# Fitting a minibinder to a lysine-rimmed hydrophobic site

How do you cover an oily patch of protein when its rim is crowded with positive charge? Nonpolar groups gain from being buried, while charged ones need water or a partner. That was the problem posed by a polyhydroxyalkanoic acid system protein from Bacteriovoracales, whose site set phenylalanines, leucines and a methionine among lysines.

The target sequence: MDLKVNYKVANNKSEAYQLALKEITPEYVAKFNIPCEISNDESRGIIEATGKGFTLSIQFTDHDAQVSLKLSLMLKPFKGKVLEKIQGKLERTV

The starting binder, with three helices and 86 residues: QKPFEKLMELMMRRFEKIIKKSKAEEEYVKFFKKQHKKYFPEFAKELLEEVEGVENEEEAEEVLEANLDEFDASMEAILNFLADKN

Structure prediction before any mutation:
Amino acid sequence: MDLKVNYKVANNKSEAYQLALKEITPEYVAKFNIPCEISNDESRGIIEATGKGFTLSIQFTDHDAQVSLKLSLMLKPFKGKVLEKIQGKLERTV
Amino acid sequence: QKPFEKLMELMMRRFEKIIKKSKAEEEYVKFFKKQHKKYFPEFAKELLEEVEGVENEEEAEEVLEANLDEFDASMEAILNFLADKN
């Protein structure tokens, strides 16, 4: 687990998951030209993005969003700044 | 002139081209130039080992180019993500 983001608006994992889905749309993701697959598991409250050299997983609990980011060796220098951006976006959303 | 040194130079040229095109903050550029010594050598070594397994020289170059293109695509995507205000 790389980040833990406390909720400001959501009261449980279902609400946080739905708020995040409204922000992380196919159109939002498309603007970055990321060759990845996104899978959503509403029952477990998980959003995952998997591509060449990275795996991003967001687990929503009833209290917080827990982020895990795995990057390949060549992309690891970006990890800190990518996490900062993800944290900022989640703080504005959930 | 070893293949490893040539590959490292090629990777640095591709990296610099991507950074110059990006809207990434100058702070990121400086940070990456300092950190590449840690990360590029291991990637280059792994890539050369994969290419050495390909006897046909034209196929070996295709494998090399495909891997570098995938690295470039991932790099561009991360930089686009970091430059986006949303």

Every structure here, and every gain, loss or tie, was estimated by computation rather than measured. Each mutant was built from the best design so far, the reference, and compared with it. Residues are the binder's unless assigned to the target.

## Phe43→Ala, Phe81→Gln and Asn86→Leu

In the starting design, Phe43 touched target Met74, and Phe81 lay against target Phe32, Val82, Lys85 and Ile86. The backbone of Asn86 hydrogen-bonded to target Tyr28.

Predicted affinity decreased sharply, and no reliable pose emerged. Removing two interface rings probably cost too much buried surface.

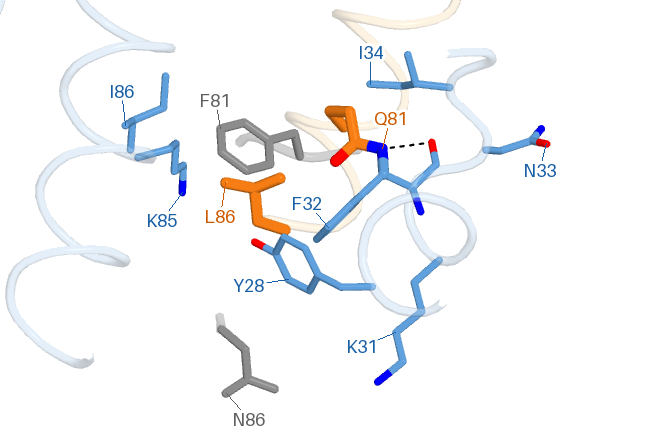
Phe81→Gln and Asn86→Leu near target Tyr28, Phe32 and Lys85, with old side chains gray, new ones orange and target residues blue. In every panel, a dashed line is a polar contact in that particular model; the text goes by what most predictions agree on, which may be fewer bonds.

## Phe43→Asp and Asp84→Val

This mutant again replaced the ring beside target Met74, along with Asp84, a tail residue salt-bridged to target Lys31.

The pair was expected to hurt, and the binder could not be placed with confidence. Both swaps plausibly mismatched their surroundings, putting charge beside methionine and hydrocarbon beside lysine.

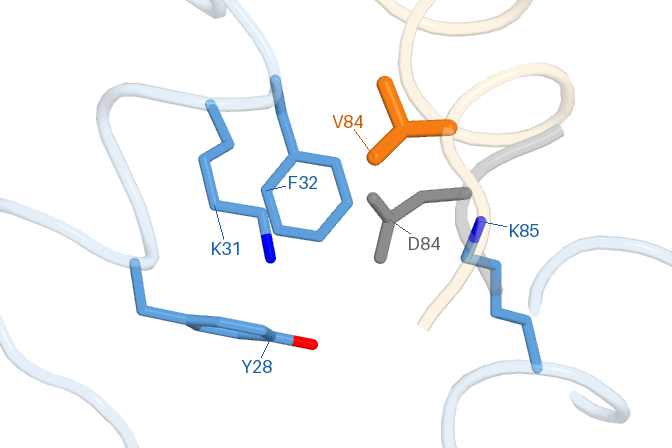
Asp84→Val near target Lys31, Phe32 and Lys85.

## Phe32→Leu, Tyr39→Pro and Asn80→Ala

On helix 2, Phe32 met target Phe78, and Tyr39 covered target Leu73 and Pro77. On helix 3, Asn80 touched target Phe32.

These swaps were predicted to destabilize the complex severely, leaving its geometry uncertain. Proline was the natural suspect, since it lacks the backbone hydrogen that a helix needs.

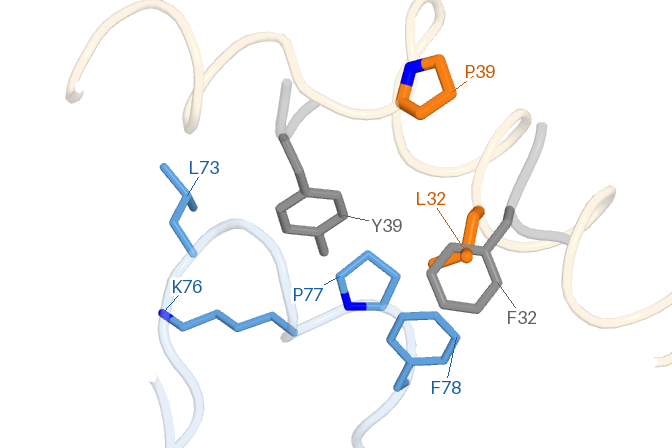
Tyr39→Pro and Phe32→Leu, laid onto the earlier design's pose, near target Leu73, Pro77 and Phe78.

## Tyr28→Phe, Phe40→Leu and Leu82→Tyr

Tyr28 rested on target Lys81, Phe40 on target Met74, and Leu82 on target Lys81 and Val82.

The mutant was expected to reduce affinity greatly. Without a dependable structure, we could only guess that tyrosine was too bulky for position 82.

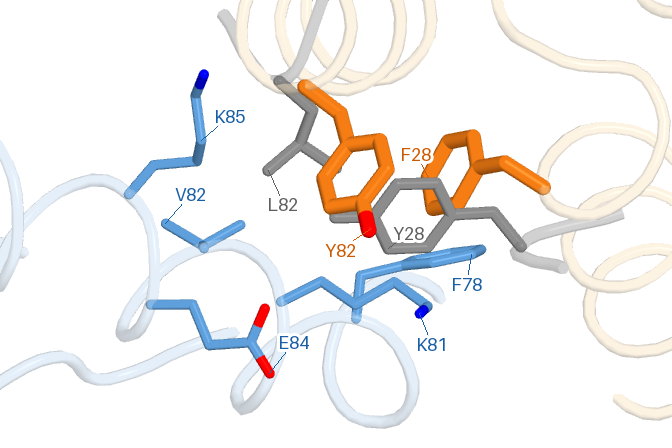
Leu82→Tyr and Tyr28→Phe near target Phe78, Lys81 and Val82.

## Ala77→Gly and Leu82→Phe

Both swaps fell on helix 3, where Ala77 touched target Ile34 and Leu82 met target Lys81 and Val82.

Predicted affinity decreased, and the pose was unresolved. Glycine may have loosened the helix, or a ring may again have fitted poorly at 82.

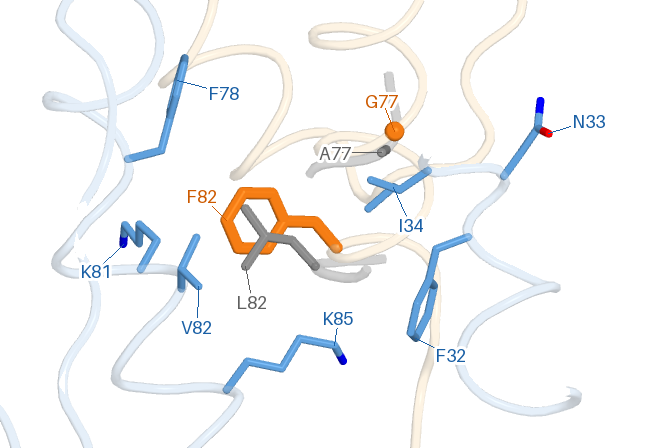
Leu82→Phe and Ala77→Gly near target Ile34, Lys81 and Val82.

## Phe43→His, Ile78→Met and Leu82→Asp

Ile78 sat against target Leu75 and Phe78, while Phe43 covered target Met74 and Leu82 reached target Lys81 and Val82.

This combination was expected to hurt badly, and it gave no trustworthy pose. Even beside a lysine, aspartate may have been a poor substitute for leucine's nonpolar surface, though histidine could share the blame.

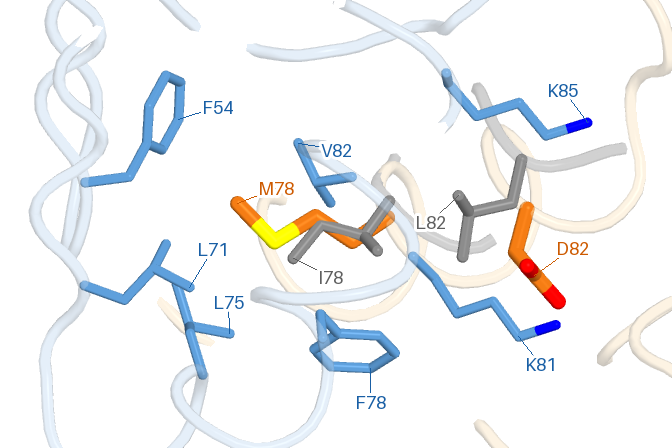
Ile78→Met and Leu82→Asp near target Leu75, Phe78, Lys81 and Val82.

## Phe32→Tyr, Glu70→Lys and Ile78→Val

Phe32 and Ile78 both touched target Phe78, with Ile78 also reaching target Leu75. Glu70 lay along target Lys52.

Predicted affinity was essentially unchanged, so the starting design remained the reference. Tyr32 hydrogen-bonded to the backbone of target Met74, and Lys70 still touched target Lys52, but the shorter Val78 lost target Leu75. Gains and losses may have cancelled.

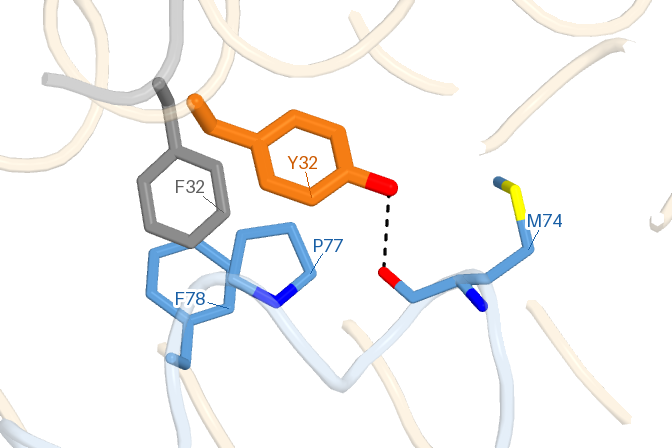
Phe32→Tyr near target Met74, Pro77 and Phe78.

## Phe32→Met, Phe81→Ala and Asn86→Trp

Here the swaps took Phe32 from target Phe78 and Phe81 from its seat by target Phe32 and Val82. Asn86 had bonded through its backbone to target Tyr28.

The complex was predicted to be much less stable, with no clear binding mode. Loss of the ring at 81, shared with the first mutant, was a likely contributor.

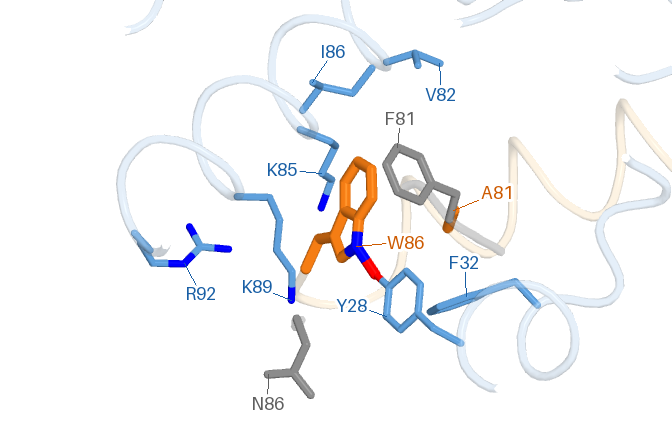
Asn86→Trp and Phe81→Ala near target Tyr28, Phe32, Val82 and Lys85.

## His36→Ala and Asn80→Ala

His36, on helix 2, had no steady contact with the target. Asn80 leaned on target Phe32.

Predicted affinity increased greatly, and this mutant became the reference. Ala80 kept the old contact, and Ala36 only grazed target Pro77. Elsewhere, Phe15 gained target Pro77 and Phe78, and Phe32 gained target Lys81, although Phe81 lost target Val82. Removing histidine perhaps let the surfaces settle closer, and alanine also favors helices, but neither swap was tested alone.

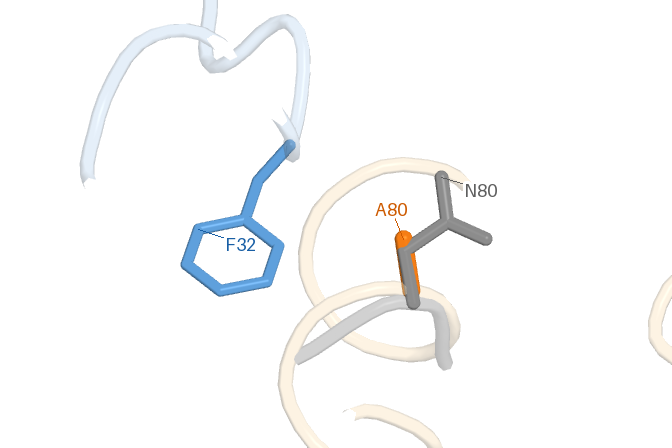
Asn80→Ala beside target Phe32.

## Tyr28→Leu, Phe32→Leu and Ile78→Phe

With both alanines carried forward, Tyr28 touched target Lys81, Phe32 touched target Phe78 and Lys81, and Ile78 touched target Leu75 and Phe78.

The trio was expected to enhance affinity, and all three swaps joined the reference. The new ring at 78 kept isoleucine's partners and added target Phe54 and Val82. Leu28 stayed on target Lys81 and Leu32 on target Phe78, while Phe81 regained target Val82. A few contacts disappeared elsewhere, but shifting bulk from helix 2 to helix 3 seemed to fill the site better.

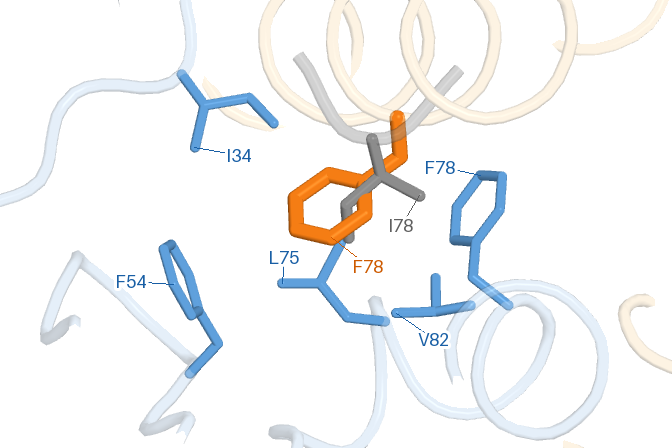
Ile78→Phe among target Phe54, Leu75, Phe78 and Val82.

## Gln35→Asp, Asp84→Glu and Asn86→Tyr

In this reference, Gln35 touched target Pro77, Asp84 formed salt bridges with target Lys31 and Lys85, and Asn86 kept its backbone bond to target Tyr28.

A large decrease in predicted affinity followed. Glu84 actually added a bridge to target Lys89 and a hydrogen bond to target Tyr28, while Tyr86 lost the backbone bond. The contacts did not readily explain the drop, though holding charged Asp35 against target Pro77 may have been costly.

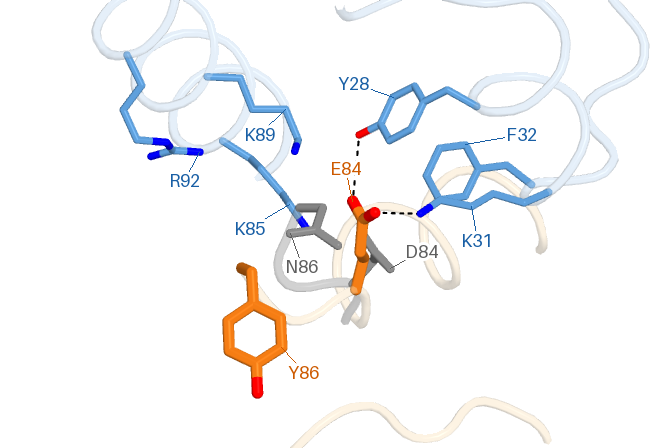
Asp84→Glu and Asn86→Tyr near target Tyr28, Lys31, Lys85 and Lys89.

## Ala36→Phe and Phe81→Ala

Ala36 just brushed target Pro77, whereas Phe81 nestled among target Tyr28, Phe32, Val82 and Lys85.

The exchange was predicted to destabilize the complex strongly. Phe36 reached target Pro77 and Phe78, but Ala81 touched only target Lys31 and Phe32. A ring at 36 apparently could not make up for the one lost at 81, and may itself have crowded the interface.

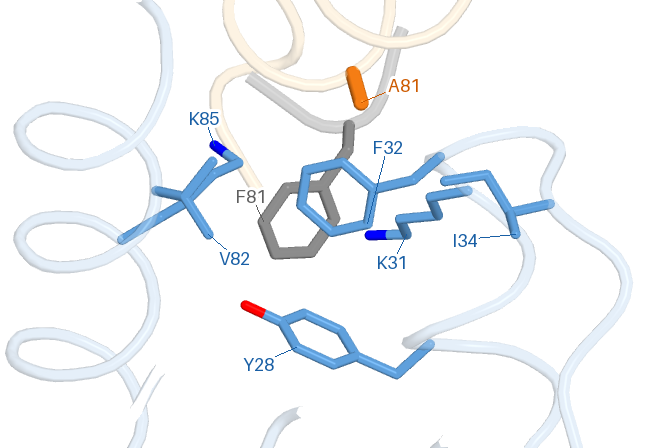
Phe81→Ala near target Tyr28, Phe32, Val82 and Lys85.

## Phe40→Ile, Leu48→Ser and Met75→Gln

Phe40 touched target Pro77, Met75 touched target Met74 and Phe78, and Leu48 had no lasting target partner.

The predicted effect was neutral, and the reference stood. Neither Ile40 nor Ser48 held a steady contact, but Gln75 stayed on target Phe78 and hydrogen-bonded to the backbone of target Met74. Either the ring at 40 mattered little or the new bond compensated.

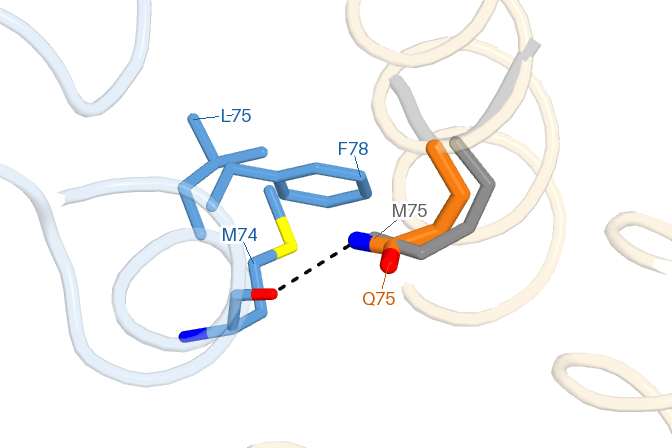
Met75→Gln near target Met74, Leu75 and Phe78.

## Ala80→Met and Leu82→Phe

Ala80 made only glancing contact with target Phe32, while Leu82 sat against target Phe78, Lys81 and Val82.

Enlarging both was expected to reduce affinity substantially. Met80 rested on target Phe32 and Phe82 kept leucine's partners, so the contacts offered no explanation. Crowding was plausible, given the earlier mutants with rings at 82.

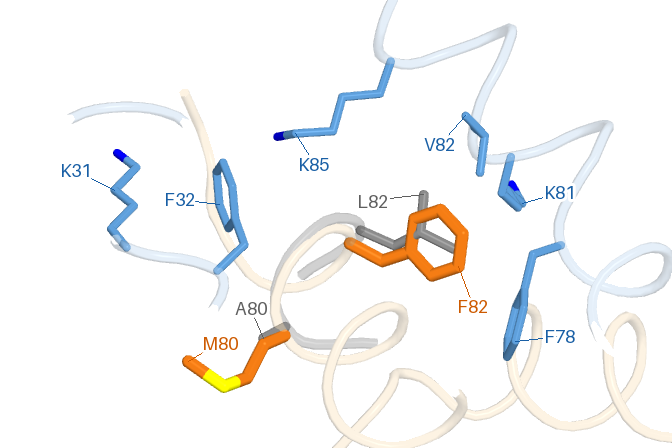
Leu82→Phe and Ala80→Met near target Phe32, Phe78, Lys81 and Val82.

## Phe31→Tyr, Tyr39→Lys and Glu42→Gln

Along helix 2, Phe31 met target Lys81, Tyr39 covered target Lys76 and Pro77, and Glu42 touched target Leu73.

These swaps were expected to hurt. Tyr31 kept its partner, but Lys39 retained only target Lys76, and Gln42 lost steady contact. Besides thinning the packing, the swaps made the binder more positive, which probably suited this lysine-rich surface poorly.

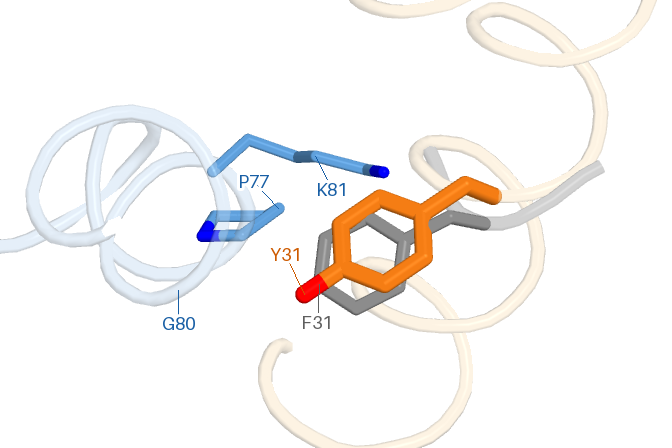
Phe31→Tyr near target Pro77, Gly80 and Lys81.

## Gln1→Ser, Glu70→Asp and Met75→Gln

Gln1 had no regular target contact. Glu70 touched target Lys52 and Met74, and Met75 touched target Met74 and Phe78.

Predicted affinity held about level, and the swaps were not kept. Asp70 formed a salt bridge with target Lys52, and Gln75 again bonded to the backbone of target Met74. These polar bonds may merely have repaid the cost of displacing water.

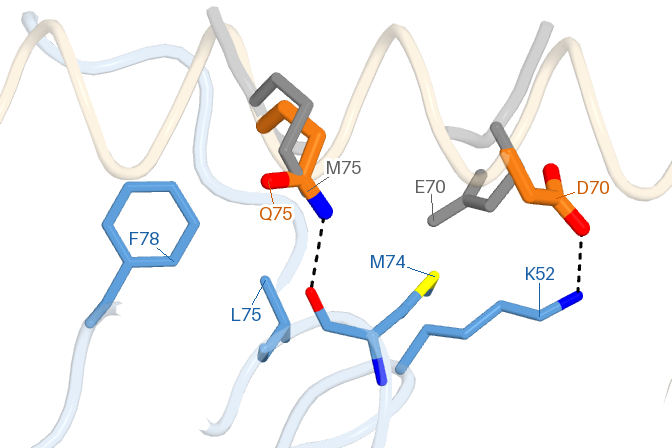
Met75→Gln and Glu70→Asp near target Lys52, Met74 and Phe78.

## Leu28→Gln, Glu46→Ser and Asp84→Ser

Leu28 lay on target Lys81, Glu46 skimmed target Leu73, and Asp84 paired with target Lys31 and Lys85.

Predicted affinity decreased steeply. Gln28 kept its partner and Ser46 had none. Ser84 preserved a backbone bond to target Lys85 but lost both salt bridges, and Phe81 lost its own backbone bond to that lysine. Weaker charge pairing was a likely cause.

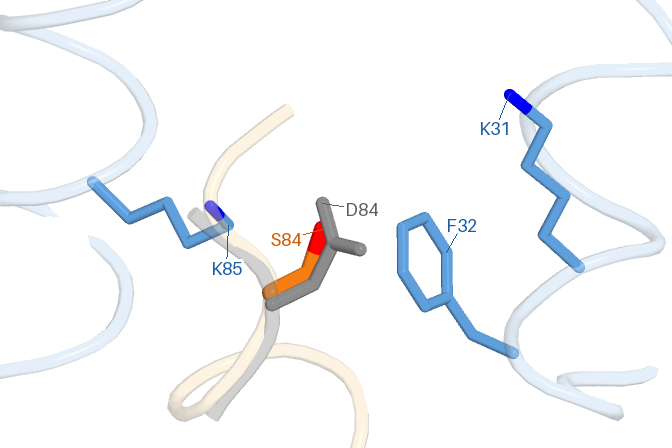
Asp84→Ser near target Lys31, Phe32 and Lys85.

## Ala36→Gln, Tyr39→Lys and Met75→Gln

Ala36 lightly touched target Pro77, Tyr39 lay over target Lys76 and Pro77, and Met75 met target Met74 and Phe78.

Together the swaps were predicted to destabilize the complex markedly. Gln36 and Lys39 both touched target Pro77, Phe40 lost it, and Gln75 kept only target Phe78. Because Met75→Gln had appeared in two neutral mutants, suspicion fell on bulk at 36 and charge at 39.

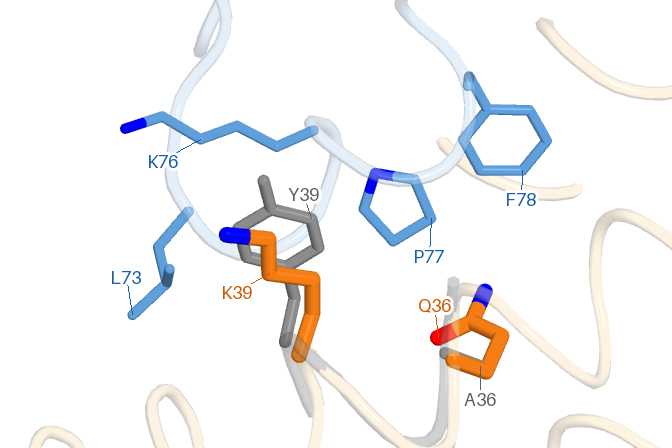
Tyr39→Lys and Ala36→Gln near target Leu73, Lys76, Pro77 and Phe78.

## The swaps carried forward

The best design combined His36→Ala and Asn80→Ala with Tyr28→Leu, Phe32→Leu and Ile78→Phe. Its predicted affinity was far above that of the start, and its interface was modelled with confidence.

Its sequence: QKPFEKLMELMMRRFEKIIKKSKAEEELVKFLKKQAKKYFPEFAKELLEEVEGVENEEEAEEVLEANLDEFDASMEAFLAFLADKN

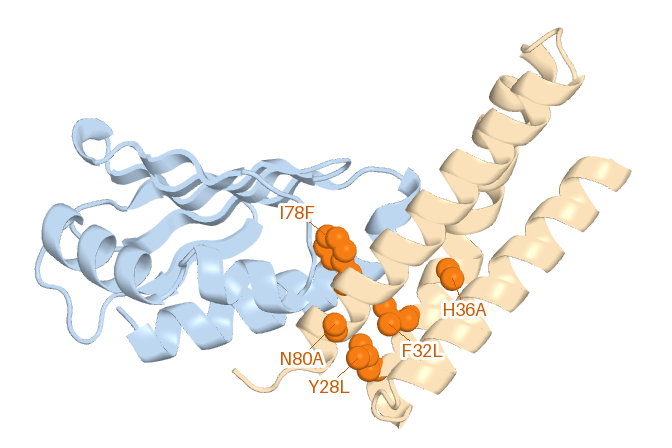
The final complex, with the target pale blue, the binder pale orange and side chains that differ from the start as orange spheres.

So what did this target want? The predictions favored a closely fitted nonpolar face on helix 3, with phenylalanine at 78 reaching target Phe54, phenylalanine at 81 against target Phe32 and Val82, and leucine at 82. On helix 2, they favored leucines at 28 and 32, Tyr39 over target Pro77 and Phe43 over target Met74. Small alanines suited 36 and 80, and aspartate at 84 answered target Lys31 and Lys85 on the rim. Positions 70 and 75 looked more tolerant.

Since the swaps always came in groups, each of these preferences was an inference. With that caution, the predictions argued against losing the rings at 43 and 81, placing a ring or charge at 82, enlarging 36 or 80, putting lysine or proline at 39, and replacing Asp84, even with glutamate.